# A Minibinder for a DUF1631 Family Protein, Change by Change

The surface covered here belongs to a DUF1631 family protein from Gammaproteobacteria, and the chain shown may be only one domain of it. The patch is mixed. Its strands offer a greasy stretch of leucines and a phenylalanine, along with a tyrosine and two glutamines. The loops beside them add small and polar residues and one positively charged arginine. A good binder therefore has to bury nonpolar side chains in one area and satisfy polar groups in another.

Target sequence: MSANDSPAGPEEAVFVALQAKRGLETGEVLDRPVMFGELVHYLQGTAVVDEGRIQEQLNTNLDLRRQFNQLLSQVRVASAPQQAQAASDEPLNQRETRAFSVRFTRSRANTEQMYVLLTLHRESGLDDGHEPVLLVSKADKIGRLCFPAIKDHTSQLLFLAGDDKLSLVRDPDAELSLL

The binder is a minibinder of 71 residues, and two of its helices do most of the work.

Starting design: NEEEEPSSLFDRIDANIEFMEKLRKENGGISDEKFKELQEIYIEFHNKNPGLSDEEMYSFIEREYRKLASQ

Predicted starting complex, target first:
């Protein structure tokens, strides 16, 4: 442990290099460690983040998952808890909270497509122009839905009905976190 | 009267989906596999470009249809 005041930038660079070195030493080119900045970008909905690698490590690395959950609890605006007392494993058609709601509706033109409508309530404190992220979590699975900028308190996404992200967000055992 | 904005938005999305069906019908058709690919291309484009006009979206859909039909 250093007794002097090292600049935070050099210490962070050393931390990043050590994580990269561990990835190289294991011989797994695709398994480089997920860095703290990548978790921040993932929660911000950044498209340039390697989503698959981040999600895989969040599902298999308990220390990383704990770090992620601490960050999530600090930055999320609202959440929809698991519906553990639901008697059915049927996919949900909606979730309603004081801060937001999400609704799932099949297209009339093609029932293999489904709309996801996010509505922000006043209690969210979020305004038009915000690009919300809906983080979806179960014990062993993480996903995110990155919505376009809010207009008239709503935003929407379109999915094929069999899409894995859609199945996850509709799962009553999943917790939703609004960012 | 006072139709909610979400239902109007869904009507416009449904019109785009119907346009894809119309193109398929009027142009001799494409395989089910290629049509599913078109739907996936549309979904991704729609989600990334929420501010496009109807004309811009129809042009995109038609262009992508022609690409798939020419393969």
């Amino acid at each position: 442990m250093s007794a002097n005041d090292s600049p935070a930038g050099p210490e962070e660079a050393v931390f990043v290099a050590l994580q990269a070195k561990r990835g190289l030493e294991t011989g797994e080119v695709l398994d480089r460690p997920v860095m703290f900045g990548e978790l921040v970008h993932y929660l911000q909905g950044t498209a340039v983040v390697d989503e698959g690698r981040i999600q895989e490590q969040l599902n298999t690395n308990l220390d990383l998952r704990r770090q992620f959950n601490q960050l999530l609890s600090q930055v999320r605006v609202a959440s929809a808890p698991q519906q553990a007392q639901a008697a059915s494993d049927e996919p949900l058609n909606q979730r309603e909270t004081r801060a937001f709601s999400v609704r799932f509706t099949r297209s009339r033109a093609n029932t293999e497509q489904m709309y996801v409508l996010l509505t922000l309530h006043r209690e969210s404190g979020l305004d038009d122009g915000h690009e919300p992220v809906l983080l979806v979590s179960k014990a062993d699975k993480i996903g995110r839905l990155c919505f376009p900028a809010i207009k008239d308190h709503t935003s929407q996404l379109l999915f094929l009905a069999g899409d894995d992200k859609l199945s996850l967000v509709r799962d009553p055992d999943a917790e939703l976190s609004l960012l | 009267n006072e139709e909610e904005e979400p239902s109007s938005l869904f009507d416009r999305i449904d019109a785009n989906i119907e346009f894809m069906e119309k193109l398929r019908k009027e142009n001799g058709g494409i395989s089910d596999e290629k049509f599913k690919e078109l739907q996936e291309i549309y979904i991704e484009f729609h989600n990334k470009n929420p501010g496009l006009s109807d004309e811009e979206m129809y042009s995109f859909i038609e262009r992508e249809y022609r690409k798939l039909a020419s393969q």

Helix 1 of the binder lies along target residues S107 to Y115. Its D14 forms a salt bridge with R108 and hydrogen bonds with S107 and Y115, F10 and I13 pack on Y115, and I17 rests against A109 and Q113. Helix 2 covers the greasy strand: I43 packs on Q113, L158, F159 and L160, while Q39 hydrogen-bonds with N110 and Q113. N47 and H46 add polar contacts near L158 and Q156.

All structures here are computed, and every shift in binding is a model's forecast, not a laboratory observation. Each mutant below is compared with the best design so far, which at first is the starting design.

## D14Y and I17T

This mutant changed two neighbors on helix 1, D14 to tyrosine and I17 to threonine. It was expected to reduce affinity, so neither change was kept. In the starting design, D14 paired with R108 and hydrogen-bonded with S107 and Y115, while I17 packed on A109 and Q113. The model gave no reliable placement for the mutant, so its new contacts can't be read. One likely factor is that tyrosine has no negative charge to offer R108, but the two changes came together and can't be separated.

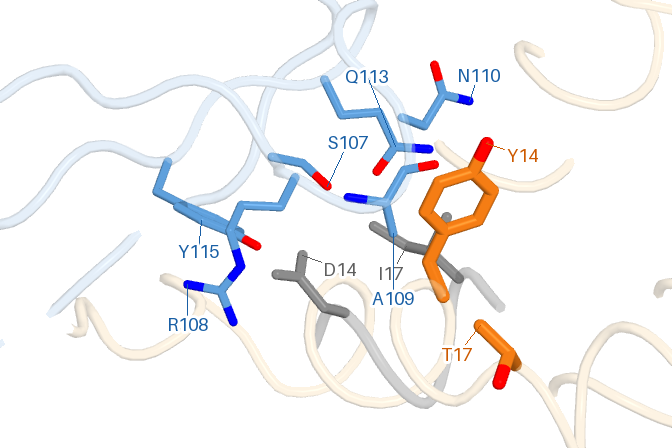
D14Y and I17T laid onto the earlier design's pose, with the old side chains in gray, the new ones in orange and target residues including R108, A109, Q113 and Y115 in blue. Each close-up shows one of several predicted models, with close polar atoms joined by dashes; some don't hold up in repeat predictions, and the text doesn't count them.

## I17V and Q39T

Here I17 on helix 1 became valine and Q39 on helix 2 became threonine. Computed binding went down, and the starting design remained the best design so far. I17 had packed on A109 and Q113, and Q39 had hydrogen-bonded with N110 and Q113. The mutant's pose was too uncertain to show what replaced those contacts. Both new side chains are shorter than the old ones, which may have left them less able to reach the target, though the pair doesn't show which mattered.

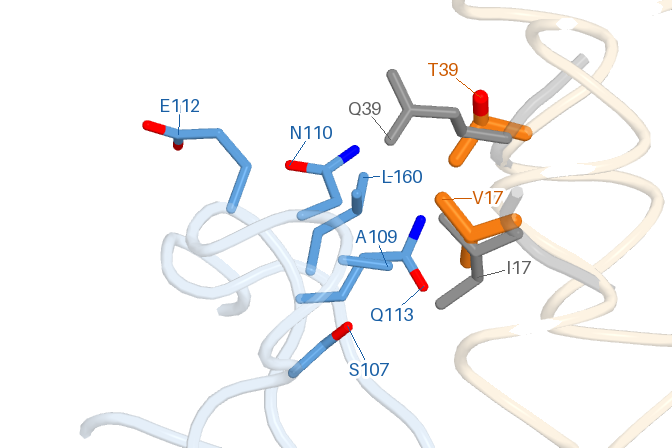
I17V and Q39T beside target residues A109, N110, Q113 and L160.

## L9F, D14N and I17L

Three helix 1 positions changed at once: L9 to phenylalanine, D14 to asparagine and I17 to leucine. The modelled interface deteriorated, and none of the three was carried forward. L9 had packed on Q156, D14 had held R108 and hydrogen-bonded with S107 and Y115, and I17 had packed on A109 and Q113. Again the model could not place the mutant dependably. Asparagine is polar like aspartate but uncharged, so a lost salt bridge with R108 is a plausible part of the cost. The size changes at L9 and I17 could matter as well.

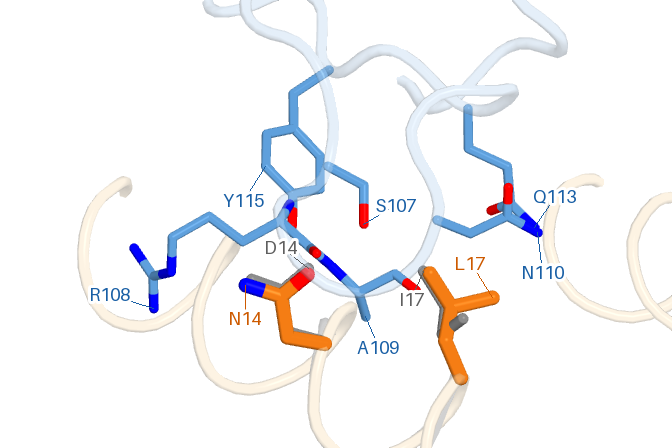
D14N and I17L laid onto the earlier design's pose, near target residues S107, R108, Q113 and Y115.

## L9I

This mutant carried a single change, L9 to isoleucine, near the start of helix 1. Computed binding stayed about the same, and L9 was retained. Leucine had packed on the target's Q156, and isoleucine did too. The two side chains are equally greasy and nearly equal in size, which probably explains why the swap made so little difference.

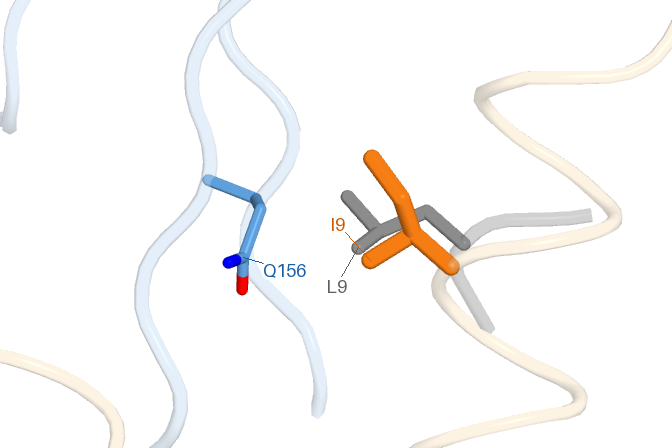
L9I beside target residue Q156.

## E5Q

E5 sits in the loop before helix 1, and here it became glutamine. The change was expected neither to help nor to hurt noticeably, so E5 stayed. The glutamate had no lasting contact with the target, and the glutamine only grazed T154. A position this far out on the rim probably has little influence, with or without its charge.

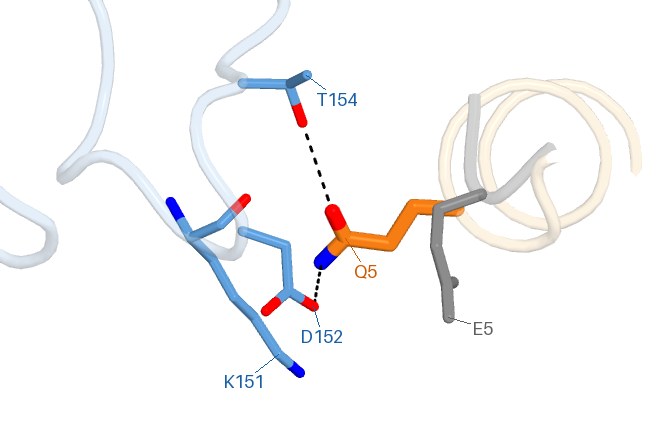
E5Q near target residues K151, D152 and T154.

## S8E and F10I

Two changes near the start of helix 1 came together, S8 to glutamate and F10 to isoleucine. The modelled interface improved, and both changes were carried forward into the new best design so far. Residue 8 had no steady contact with the target before or after. F10 had packed on Y115, and its backbone had hydrogen-bonded with the same residue. I10 still packed on Y115, but that backbone bond was no longer seen. The contacts therefore don't explain the gain, and the pair doesn't show which change produced it. What can be said is that a smaller, nonaromatic side chain was tolerated against Y115.

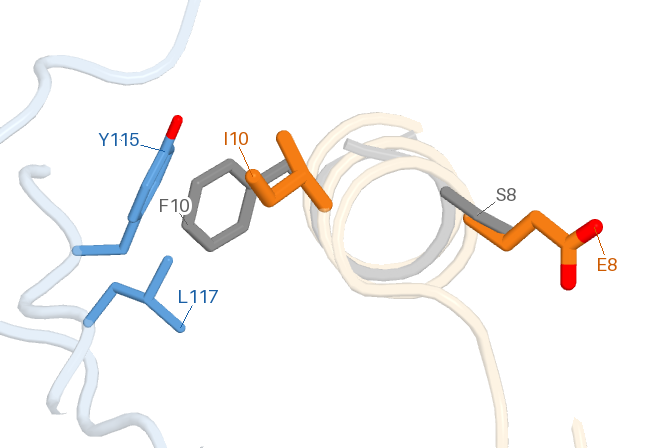
F10I and S8E near target residues Y115 and L117.

## D14E, I17T and F35P

On helix 1, D14 became glutamate and I17 became threonine, while F35 on helix 2 became proline. Computed binding went down sharply, and the best design so far was unchanged. D14 had been bridging to R108 and hydrogen-bonding with S107, I17 had packed on A109, N110 and Q113, and F35 had made only slight contact with N110. No dependable pose emerged for the mutant. Proline tends to disrupt helices, so F35P may have disturbed helix 2 itself. The acidic charge at position 14 was kept, so this result says little against glutamate there.

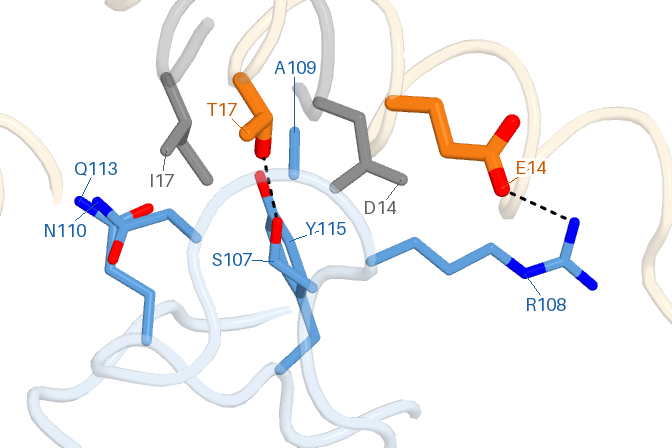
D14E and I17T near target residues S107, R108, A109, Q113 and Y115.

## L9P, E21W and I43E

This mutant combined L9 to proline and E21 to tryptophan on helix 1 with I43 to glutamate on helix 2. It was expected to hurt affinity badly, and all three changes were dropped. L9 had packed on Q156, E21 had hydrogen-bonded with N110, and I43 had lain across Q113, L158, F159 and L160. The mutant's arrangement could not be predicted with any assurance. Placing a negative charge among L158, F159 and L160 is an obvious liability, although the other two changes may also have contributed.

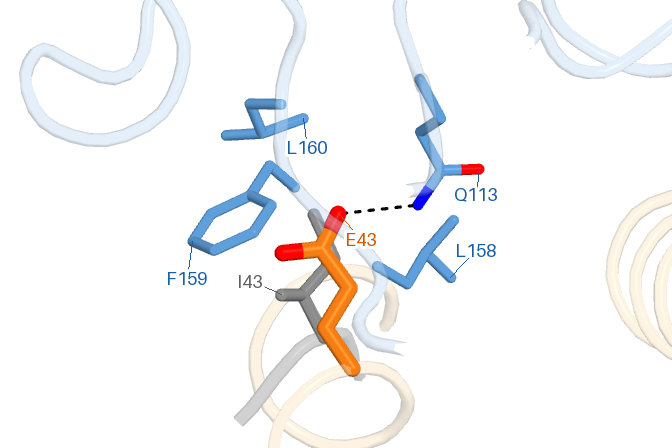
I43E near target residues Q113, L158, F159 and L160.

## K36R

K36, on helix 2, became arginine. The computed binding was essentially level with that of the best design so far, and lysine was kept. K36 had only skimmed L160, and R36 did little more, brushing E112 and L160. Elsewhere, N47 picked up packing on L158. Since both side chains are long and positively charged, a near-neutral outcome is unsurprising at such a lightly used position.

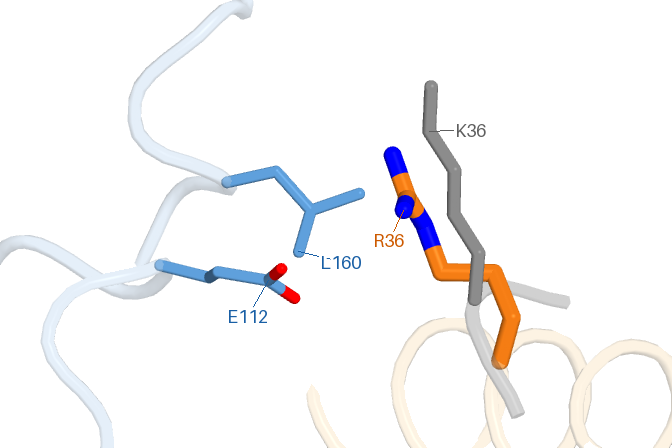
K36R near target residues E112 and L160.

## E3K, L9F and Q39L

E3 in the leading loop became lysine, L9 on helix 1 became phenylalanine, and Q39 on helix 2 became leucine. The modelled interface deteriorated severely, and nothing was carried forward. E3 had lightly touched D152 and L9 had packed on Q156. Q39 had hydrogen-bonded with N110, E112 and Q113 and packed on L160. The model offered no trustworthy view of the mutant. Leucine's side chain can't form hydrogen bonds, so Q39L may have left polar target groups unsatisfied, but its share of the loss is unknown.

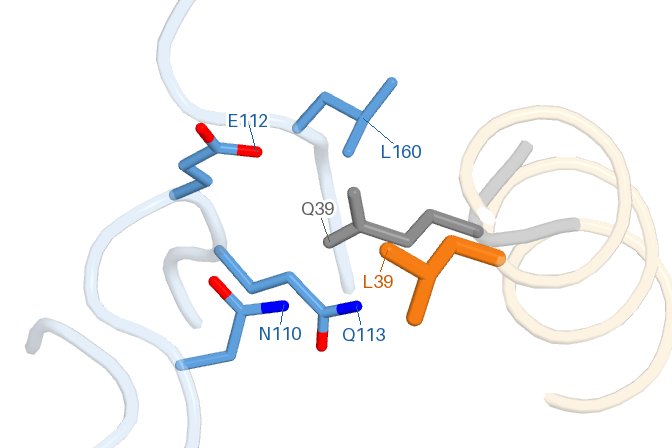
Q39L near target residues N110, E112, Q113 and L160.

## I43D

I43 on helix 2 became aspartate, with nothing else altered. This was expected to reduce affinity greatly, and isoleucine stayed. I43 had packed on Q113, L158, F159 and L160, and no settled pose was found once it was replaced. Because the change stood alone, the predicted loss belongs to it. The likely reason is that a charged side chain is poorly suited to burial against leucines and a phenylalanine.

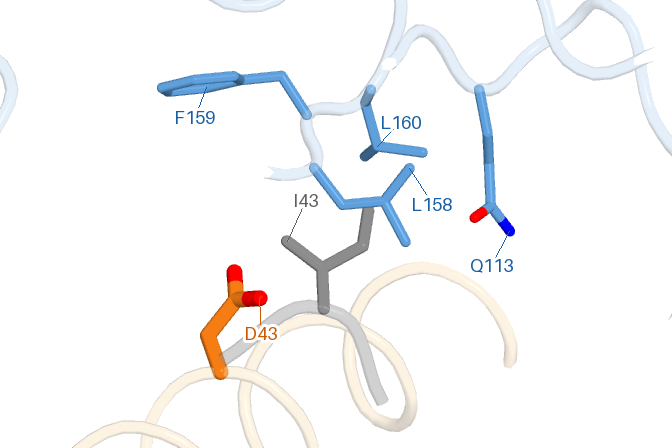
I43D laid onto the earlier design's pose, near target residues Q113, L158, F159 and L160.

## I13S

I13, on helix 1, became serine in another single change. Computed binding went up by a large margin, and S13 joined S8E and F10I in the new best design so far. I13 had packed on L158. S13 instead packed on Y115 and hydrogen-bonded with Q156, which isoleucine's side chain can't do. Its neighborhood shifted too. D14 lost its salt bridge with R108 but gained a hydrogen bond to that residue's backbone, and its own backbone now bonded with Y115. I17 lost its packing on Q113. A small polar side chain may simply suit the polar surroundings of Y115 and Q156 better.

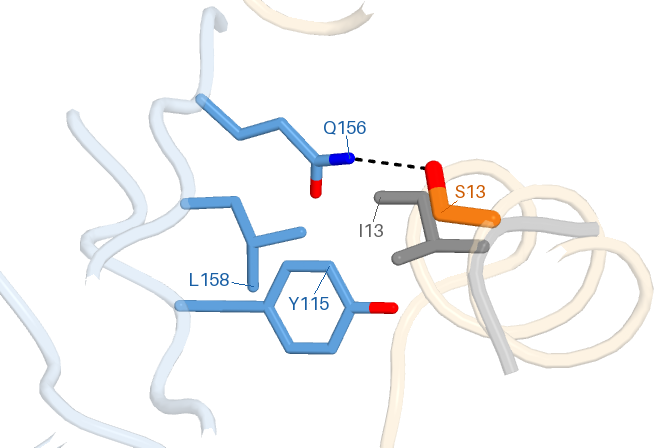
I13S near target residues Y115, Q156 and L158.

## Q39F

Q39 on helix 2 became phenylalanine, alone. The modelled interface became far worse, and glutamine was kept. In this version of the design Q39 had only light contact with N110, E112, Q113 and L160. F39 actually packed more firmly, on N110 and Q113, while E21 lost its hydrogen bond with N110. More packing did not mean better predicted binding here. A bulky aromatic ring that can't hydrogen-bond through its side chain is probably a poor match for these polar neighbors.

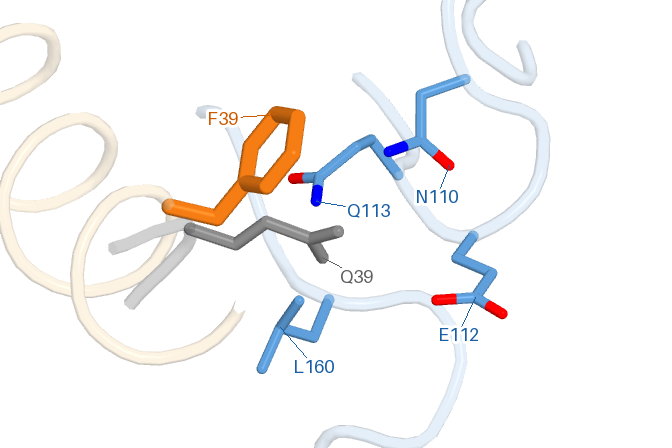
Q39F near target residues N110, E112, Q113 and L160.

## D14E, E18A and F35Y

D14 became glutamate and E18 became alanine on helix 1, and F35 became tyrosine on helix 2. The trio was expected to enhance affinity, and all three changes entered the new best design so far. E14 kept the hydrogen bonds with S107 and Y115 and reached the backbones of both R108 and A109, where D14 had reached only that of R108. A18 touched A109 more lightly than E18 had, and Y35 made slight contact with N110. I17 regained packing on Q113, E21 packed on N110, and Q39 hydrogen-bonded with E112. Glutamate's extra length may help it reach the loop, but the gain belongs to the trio as a whole.

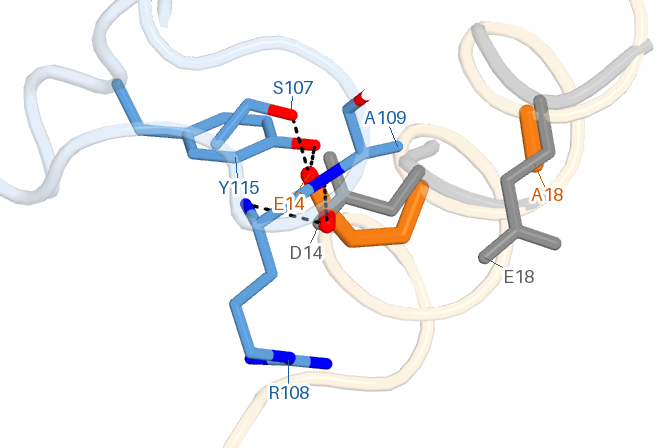
D14E and E18A near target residues S107, R108, A109 and Y115.

## I10L, Y35E and N47Y

I10 on helix 1 became leucine, while on helix 2 Y35 became glutamate and N47 became tyrosine. Computed binding fell steeply, and none of these changes was kept. I10 had packed on Y115, with its backbone hydrogen-bonded to Q156. Y35 had barely met N110. N47 had packed on L157 and hydrogen-bonded with the backbone of L158. The mutant's pose was not predicted reliably. Tyrosine is much bulkier than asparagine and may not fit at position 47, but the three changes can't be told apart.

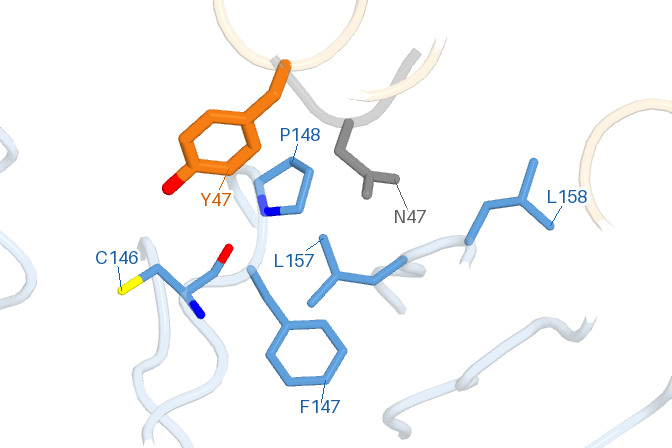
N47Y laid onto the earlier design's pose, near target residues P148, L157 and L158.

## E3P and S13R

E3 in the leading loop became proline, and S13 on helix 1 became arginine. The pair was expected to hurt affinity, and serine stayed at position 13. Residue 3 had no steady contact either way. S13 had packed on Y115 and hydrogen-bonded with Q156, whereas R13 kept only the packing. E14 also lost its backbone bond with Y115, despite new contacts from P6 to L117 and from D11 to R108. Arginine's bulk may be awkward where serine fitted, though E3P can't be excluded as a cause.

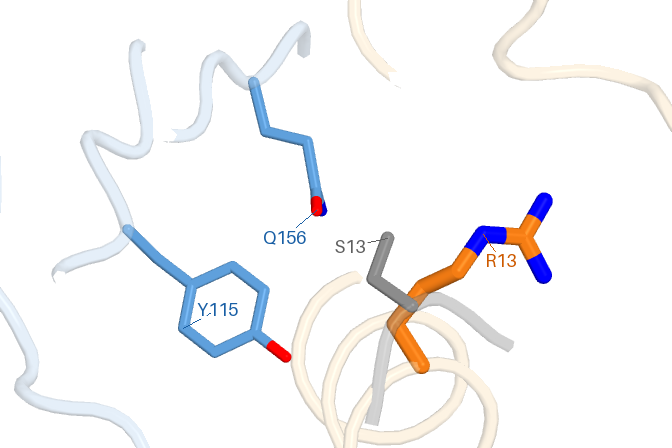
S13R near target residues Y115 and Q156.

## E14A, K36P and E40V

E14 on helix 1 became alanine, and on helix 2 K36 became proline and E40 became valine. The modelled interface deteriorated drastically, and all three changes were rejected. E14's hydrogen bonds with S107, Y115 and the loop backbone vanished, leaving A14 just grazing A109. P36 had no steady contact, and V40 met L160 more weakly than E40 had. The whole pose shifted: L9 and D11 gained contacts with Y115, while I10 and S13 lost theirs. Alanine can't replace glutamate's polar contacts, and a proline may have strained helix 2, but the damage can't be divided among the three.

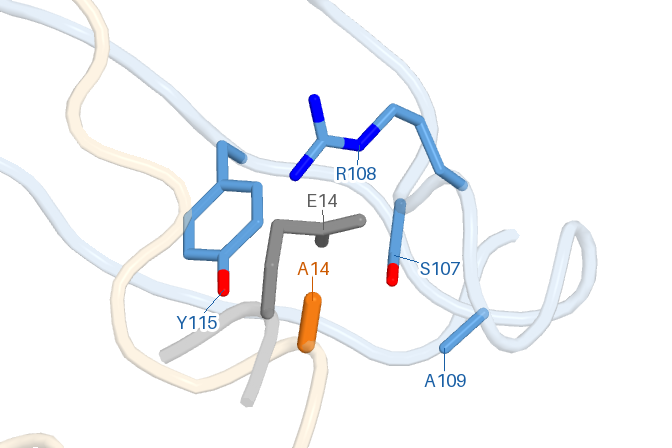
E14A near target residues S107, R108, A109 and Y115.

## The final design

The best design overall is the one that carries S8E, F10I, I13S, D14E, E18A and F35Y. Its computed binding is far above that of the starting design, and its predicted interface is a confident one.

Final design: NEEEEPSELIDRSEANIAFMEKLRKENGGISDEKYKELQEIYIEFHNKNPGLSDEEMYSFIEREYRKLASQ

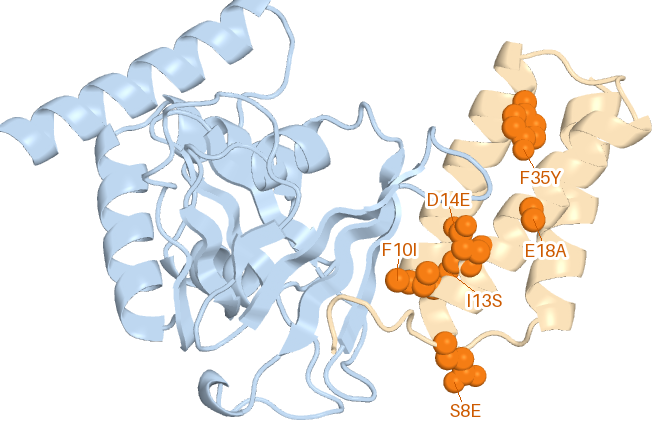
The whole final complex, with the target in pale blue, the binder in pale orange and the side chains that differ from the start shown as orange spheres.

## What this target wants from a binder

On helix 2, the predictions favor a greasy side chain at position 43, facing L158, F159 and L160. Aspartate there was costly on its own, and glutamate fared no better in company. Position 39 favors glutamine, which can hydrogen-bond with N110, E112 and Q113. Phenylalanine alone was strongly disfavored, and threonine and leucine appeared only in losing combinations. N47 is best left alone on present evidence, though its one replacement was tested alongside others.

On helix 1, position 13 favors a small polar residue near Y115 and Q156. Serine's advantage over isoleucine is clearly isolated, while the case against arginine is less certain. Position 14 seems to want an acidic side chain able to bond with S107, Y115 and the nearby loop backbone. Tyrosine, asparagine and alanine all lost there, and glutamate both won and lost, always with other changes present. Isoleucine at position 17 outlasted threonine, valine and leucine, but never in a clean test. Position 9 accepts leucine or isoleucine, and position 10 tolerates isoleucine against Y115.

The things to avoid are charge against the leucine-rich strand, bulk or grease in place of Q39, and, more tentatively, proline within helix 2. Changes at the lightly touched positions 5 and 36 that keep a similar size and shape are predicted to matter little.